# Fitting a nanobody to a histidine kinase/HSP90-like ATPase domain

A protein surface that carries exposed methionine and isoleucine beside acidic side chains poses a double problem: a partner must cover the nonpolar groups without leaving the charges stranded. The largely helical site considered here, on a histidine kinase/HSP90-like ATPase domain-containing protein from unclassified Eubacteriales, was such a surface. All structures and changes in binding were computed, and none was measured.

Target sequence: MSNNTIKLSLPLNPAYVSTIRLTSSSISERMNFNVSEVEDIKTAISETATYIINSCNPQHCSSFDVTFKMEAEKLFVDILIPTACSDFLESQDNMSLIMIKGCMNEFKVDKDKLNNVTNIHLMKLKG

Starting nanobody: EVQLVESGGGLVQPGGSLRLSCAASGGTSSHLVMGWFRQAPGKEREFVAAIVLRNGFTAYADSVKGRFTISADNSKNTAYLQMNSLKPEDTAVYYCAKRMSVRQPDWGQGTLVTVSS

This is the structural model for those sequences.
Amino acid sequence: MSNNTIKLSLPLNPAYVSTIRLTSSSISERMNFNVSEVEDIKTAISETATYIINSCNPQHCSSFDVTFKMEAEKLFVDILIPTACSDFLESQDNMSLIMIKGCMNEFKVDKDKLNNVTNIHLMKLKG
Amino acid sequence: EVQLVESGGGLVQPGGSLRLSCAASGGTSSHLVMGWFRQAPGKEREFVAAIVLRNGFTAYADSVKGRFTISADNSKNTAYLQMNSLKPEDTAVYYCAKRMSVRQPDWGQGTLVTVSS
């Protein structure tokens, strides 16, 4: 039935990292995550967005889609990019990915080359 | 400014153990991730292990999983790398690294580990 879902589509432009960061802050505070958890969520999502923007070839994509799903104790964040833009996951060396993984309870990447869609899945569990 | 000092390197026989230490000093105390990288002669620097200081999350390169253990003592601002079951392939200069959010890592000067009969 109805779930609490917020969707954004953002240009590949550094100016919009603050948009996703502030949105993630607003959502996590509304869900009553504690201060440390809010900072984890903001950090992971800002870092992920920054890496997408810095890694994507503008000829392969112009935007990326973000979905926040809010359950009672869990925030899910799914970020969709073209698979052609997903190489940053292999070339990262890799403090950034470790930071992202250390901030969240789940981090998974599902690449679909046939449909040119990669899903970056993040989840934070309220402690 | 942050300074990183590695210690504990040396010569060890195959199958032996070493424990590396990396002490951070100076700068702010806002430290998120400490890690170890290594560079063998003629090769590119490669990731070994890292720890997120706030919550203890760890990550390892596949080549060292089960043999190496990273840990931290936040009161001493120090990360440790326990290296067990060492192989000649582990021979390298080991570098400590420290990263806050979107900033480039700070690097130590390195400590040599040689695994040889």

Numbering runs sequentially along each chain rather than following an antibody scheme. In the starting model, the nanobody's binding loops (CDRs) and framework covered the target's M95, I98 and M99, while its R54 and R99 formed salt bridges with target D40 and E47, respectively. Every substitution was made in the nanobody and judged against the current lead, the best design up to that step.

## Step 1: F57→I

F57→I in CDR2 left predicted binding about the same. The phenyl ring had lain across target I98, K101 and G102, whereas isoleucine reached only G102. Nanobody F47 also lost I98, but new contacts from H31 to target T43 and from V33 to I98 may have compensated. The starting design remained the lead.

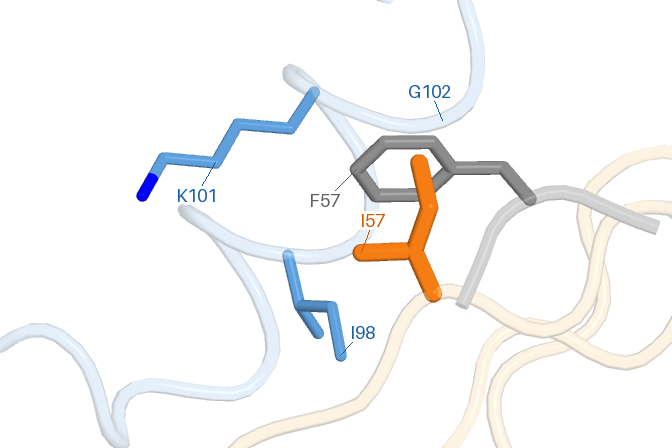
F57→I beside target I98, K101 and G102, with the old side chain gray, the new one orange and target residues blue. Only one of the repeated predictions is pictured each time, with dashes for its possible hydrogen bonds; the text follows the consensus of the predictions, so the two can differ.

## Step 2: A59→V

The ranking hardly moved with A59→V, also in CDR2. Both side chains touched target I98, so valine's extra methyl groups apparently fitted without adding anything useful. Alanine was retained.

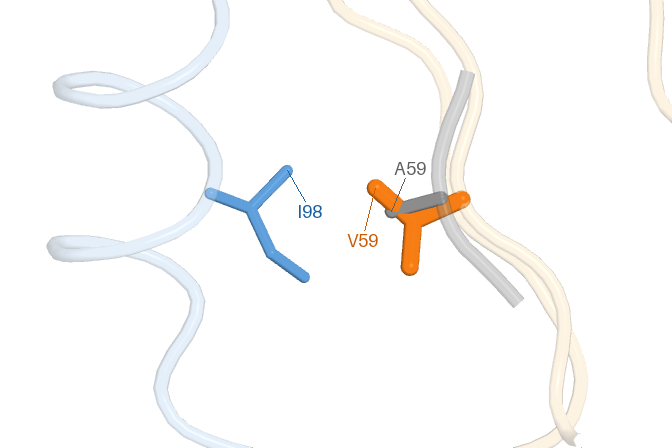
A59→V beside target I98.

## Step 3: A59→F and R99→T

Combining A59→F with R99→T in CDR3 made the nanobody far less likely to bind, by the model. No reliable complex emerged. Threonine could not replace arginine's salt bridge to target E47 and was probably too short to reach M95 and S96, while phenylalanine may have crowded I98. Either could have been responsible, and both were discarded.

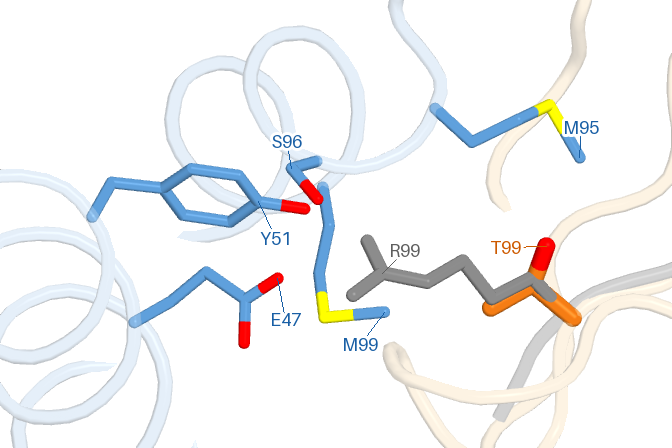
R99→T, with the variant laid onto the earlier pose, near target E47, M95 and S96.

## Step 4: A50→V and S101→G

The pair A50→V in CDR2 and S101→G in CDR3 ranked far lower. The model could not place this variant with confidence. A50 had rested against target I98, and S101 had only grazed T43, E47 and M99. Valine might have overfilled a tight space, or glycine loosened the loop, but the effects could not be separated. Neither was kept.

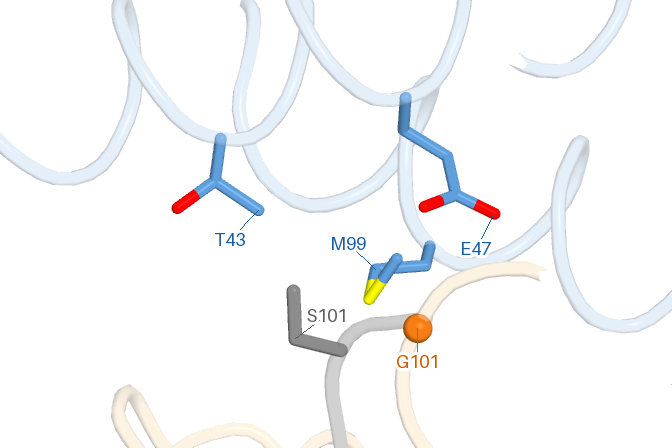
S101→G near target T43, E47 and M99.

## Step 5: M100→E and S101→P

With M100→E and S101→P, both in CDR3, the nanobody was predicted to bind more tightly. Glutamate, like methionine before it, only brushed target M99. Proline lay against target T43 and M99, where serine had made little contact. Nanobody H31 also engaged both residues, hydrogen-bonding to T43, although R99 lost its hydrogen bond to target S96.

Proline offers a nonpolar ring and restricts the backbone, either of which could have helped, but the gain belonged to the pair. This variant became the current lead.

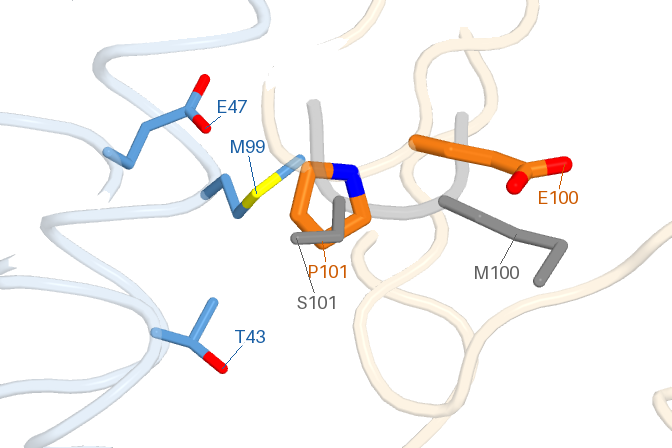
S101→P and M100→E near target T43, E47 and M99.

## Step 6: P101→V

P101→V in CDR3 was predicted to destabilize the complex. Valine kept target T43 but not M99; nanobody H31 also lost M99, and V52 lost I98. Since valine is nonpolar too, the result suggested that proline's shape or rigidity mattered. Proline stayed.

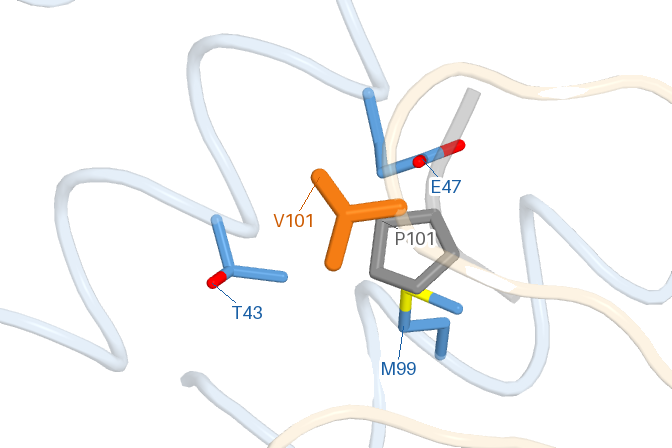
P101→V near target T43, E47 and M99.

## Step 7: R99→K

R99→K in CDR3 gave a design expected to be a stronger binder. Lysine preserved the salt bridge to target E47 and the contacts with M95 and S96, and it added target M99, which nanobody H31 released. Its slimmer tip may have fitted between the methionines and the carboxylate better than arginine's broad guanidinium group. Lysine was carried forward.

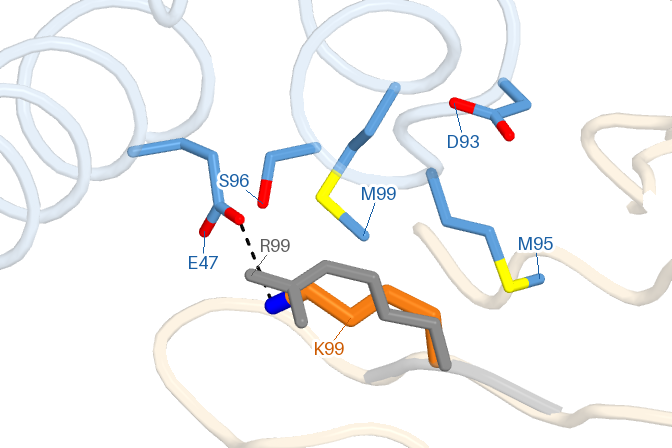
R99→K among target E47, M95, S96 and M99.

## Step 8: V102→L

Predicted binding was essentially unchanged by V102→L in CDR3. Both residues hydrogen-bonded to target E47 through their backbone, an interaction that needs no particular side chain. Leucine also reached target S46, to no evident benefit, and valine was retained.

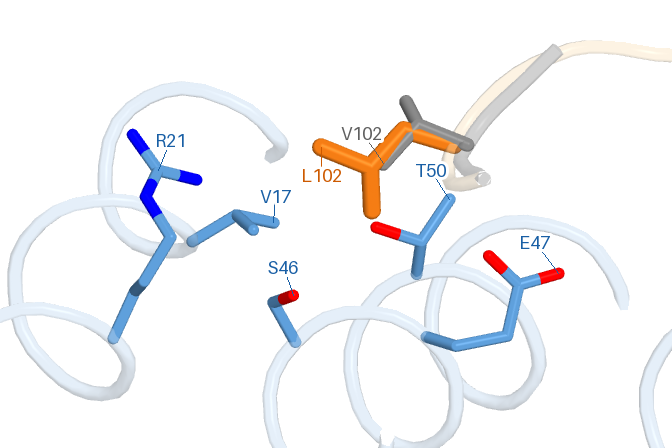
V102→L near target S46 and E47.

## Step 9: V52→L

The CDR2 substitution V52→L ranked higher. In the current lead, valine had only skimmed target I98, M99 and G102, whereas leucine settled against G102. Glycine leaves a hollow on a helix surface, which the longer side chain plausibly filled. Leucine joined the lead.

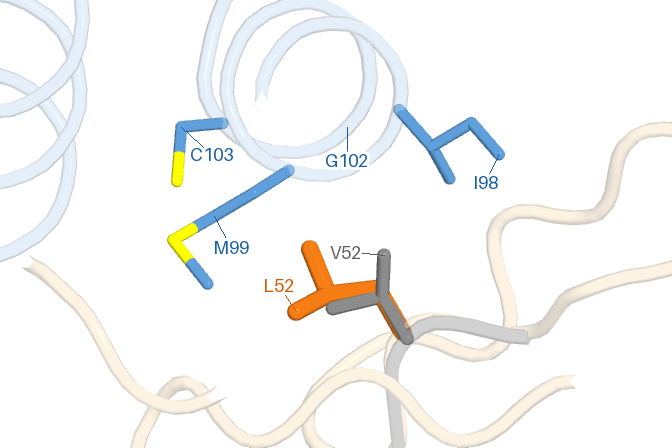
V52→L near target I98, M99, G102 and C103.

## Step 10: G35→L

G35→L, at the end of CDR1, was predicted to bind more weakly. Glycine had scarcely touched target M95. Leucine made firm contact, as did nanobody W107, but V33 lost its own hold on that methionine. The added bulk may have disturbed an existing cradle, and glycine was kept.

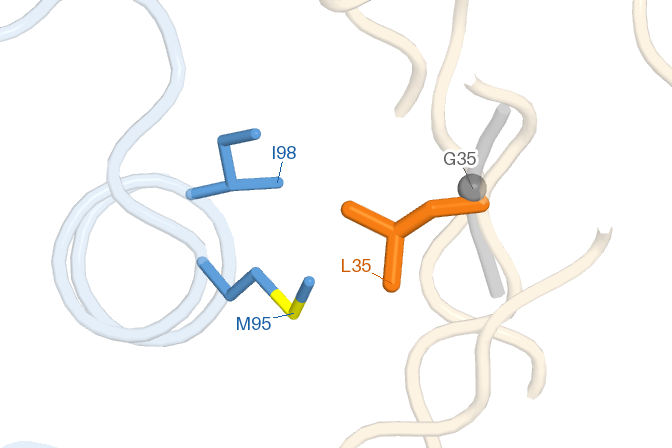
G35→L near target M95 and I98.

## Step 11: Q104→A

Trimming CDR3 with Q104→A made no appreciable difference to the ranking. Glutamine had been in marginal contact with target N54, and alanine had no lasting contact, suggesting a peripheral position. The lead was unchanged.

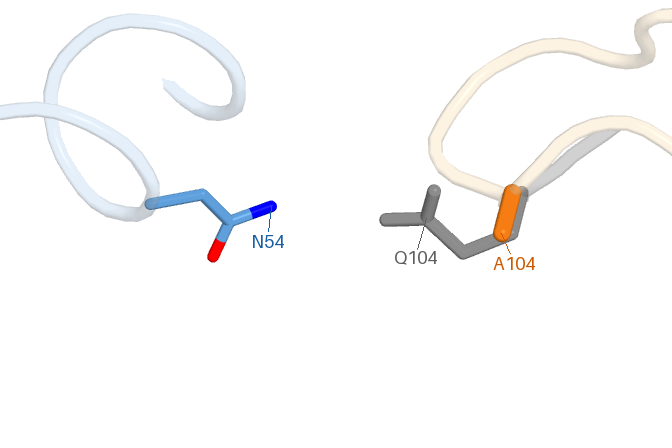
Q104→A near target N54.

## Step 12: G35→R

A far weaker binder was expected from G35→R in CDR1. Unlike glycine, arginine lay against target M95 and formed a salt bridge and a hydrogen bond with D93, the latter to its backbone. Nanobody V33 gained I98, but framework F37 lost D93 and M95, and H31 lost its hydrogen bond to T43. As with leucine, crowding was a likely cause, perhaps compounded by a charge in nonpolar surroundings. The substitution was dropped.

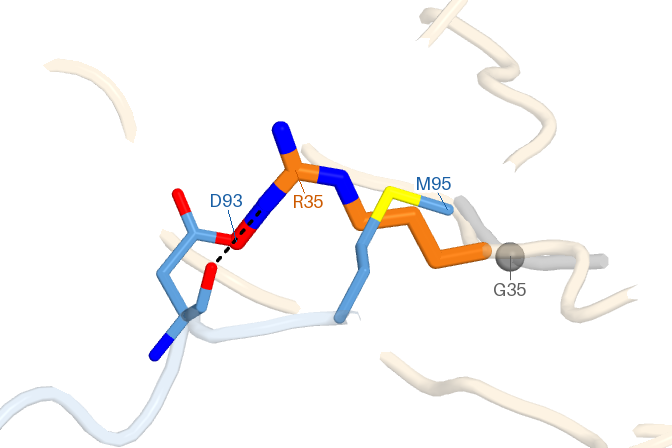
G35→R beside target D93 and M95.

## Step 13: N55→K

N55→K in CDR2 ranked about level with the current lead. Asparagine's hydrogen bond to the backbone of target G102 gave way to a salt bridge with D40. However, nanobody R54 lost its bonds to D40 and S36, and the lysine approached the like charge of target K124. Gains and losses apparently cancelled, so asparagine remained.

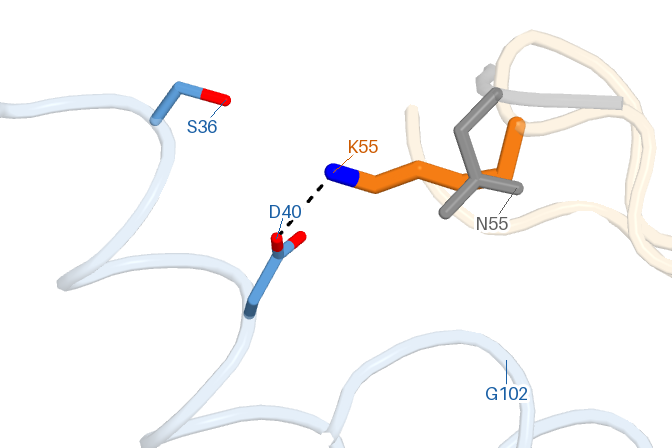
N55→K near target S36, D40 and G102.

## Step 14: H31→A

By the model, H31→A in CDR1 made binding less likely. Histidine had lain against target E39 and T43 and hydrogen-bonded to D40 and T43; alanine maintained none of this. Nanobody L32 gained target M99, but R54 lost S36 and F37 lost D93. The imidazole, able both to pack and to hydrogen-bond, appeared well suited to this polar patch and was retained.

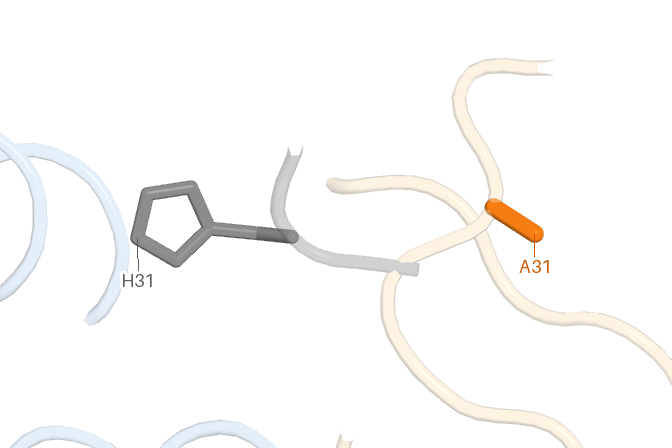
H31→A, with the earlier nanobody laid onto the new pose and no target residue close enough to be drawn.

## Step 15: H31→N and F57→E

Together, H31→N in CDR1 and F57→E in CDR2 ranked lower. Asparagine preserved the hydrogen bonds to target D40 and T43 and touched C103, but lost E39. Glutamate made only faint contact with target I98, K101 and G102, which the phenyl ring had covered. Nanobody R54 and K99 also lost target S36 and S96, respectively. A carboxylate is poor cover for nonpolar surface, but the loss could not be assigned to one substitution. Neither was adopted.

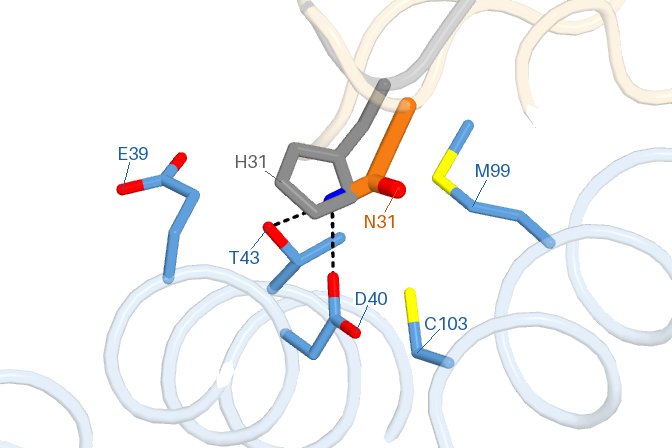
H31→N near target E39, D40, T43 and C103.

## Step 16: V33→W

V33→W in CDR1 was predicted to destabilize the complex severely. Tryptophan kept valine's contacts with target M95 and M99 and added I98, while nanobody W107 gained M95. Yet A50 and F57 both lost I98, and F37 lost D93. The large indole probably wedged its neighbors away from the target, and valine stayed.

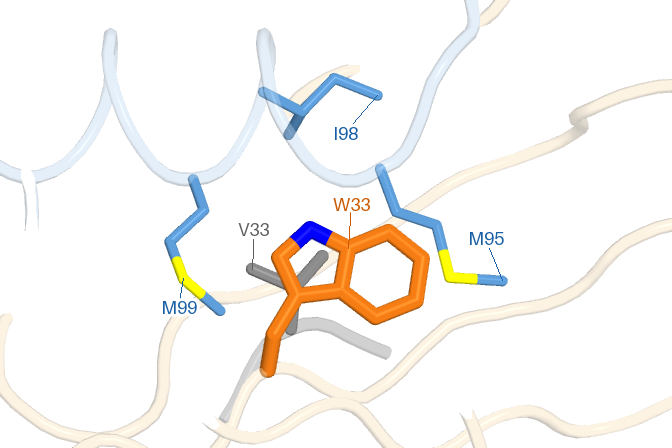
V33→W against target M95, I98 and M99.

## The final design

The best design was the lead from step 9, carrying V52→L, R99→K, M100→E and S101→P. It ranked far higher than the starting nanobody, and its interface was predicted with confidence.

Final nanobody: EVQLVESGGGLVQPGGSLRLSCAASGGTSSHLVMGWFRQAPGKEREFVAAILLRNGFTAYADSVKGRFTISADNSKNTAYLQMNSLKPEDTAVYYCAKKEPVRQPDWGQGTLVTVSS

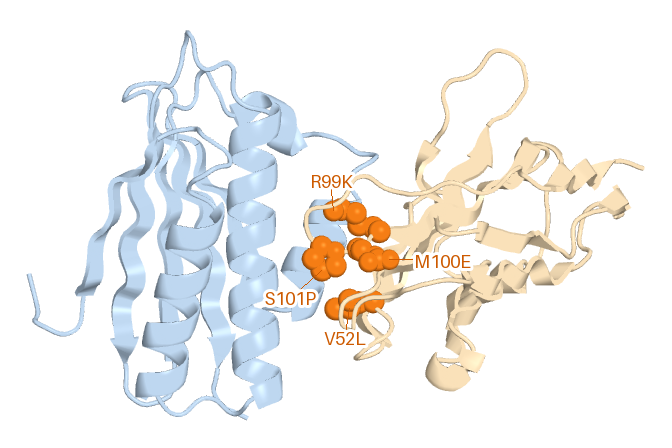
The final complex, with the target pale blue, the nanobody pale orange and the substituted side chains as orange spheres.

## What the target asks of a binder

The predictions favored close nonpolar cover of one target helix. Nanobody V33, F37, A97 and P105 surrounded M95; F47, A50, F57 and A59 met I98; and L52 lay against G102. Proline was preferred to valine at nanobody position 101, against target T43 and M99.

The acidic residues were best met by cations and hydrogen-bond donors: nanobody K99 and the backbone of V102 at target E47, and nanobody H31 and R54 at target D40. Nanobody positions 57, 59, 102 and 104 tolerated modest changes without gain.

The predictions argued against adding bulk at nanobody positions 33 and 35, removing the imidazole at 31, and introducing salt bridges that displaced existing contacts.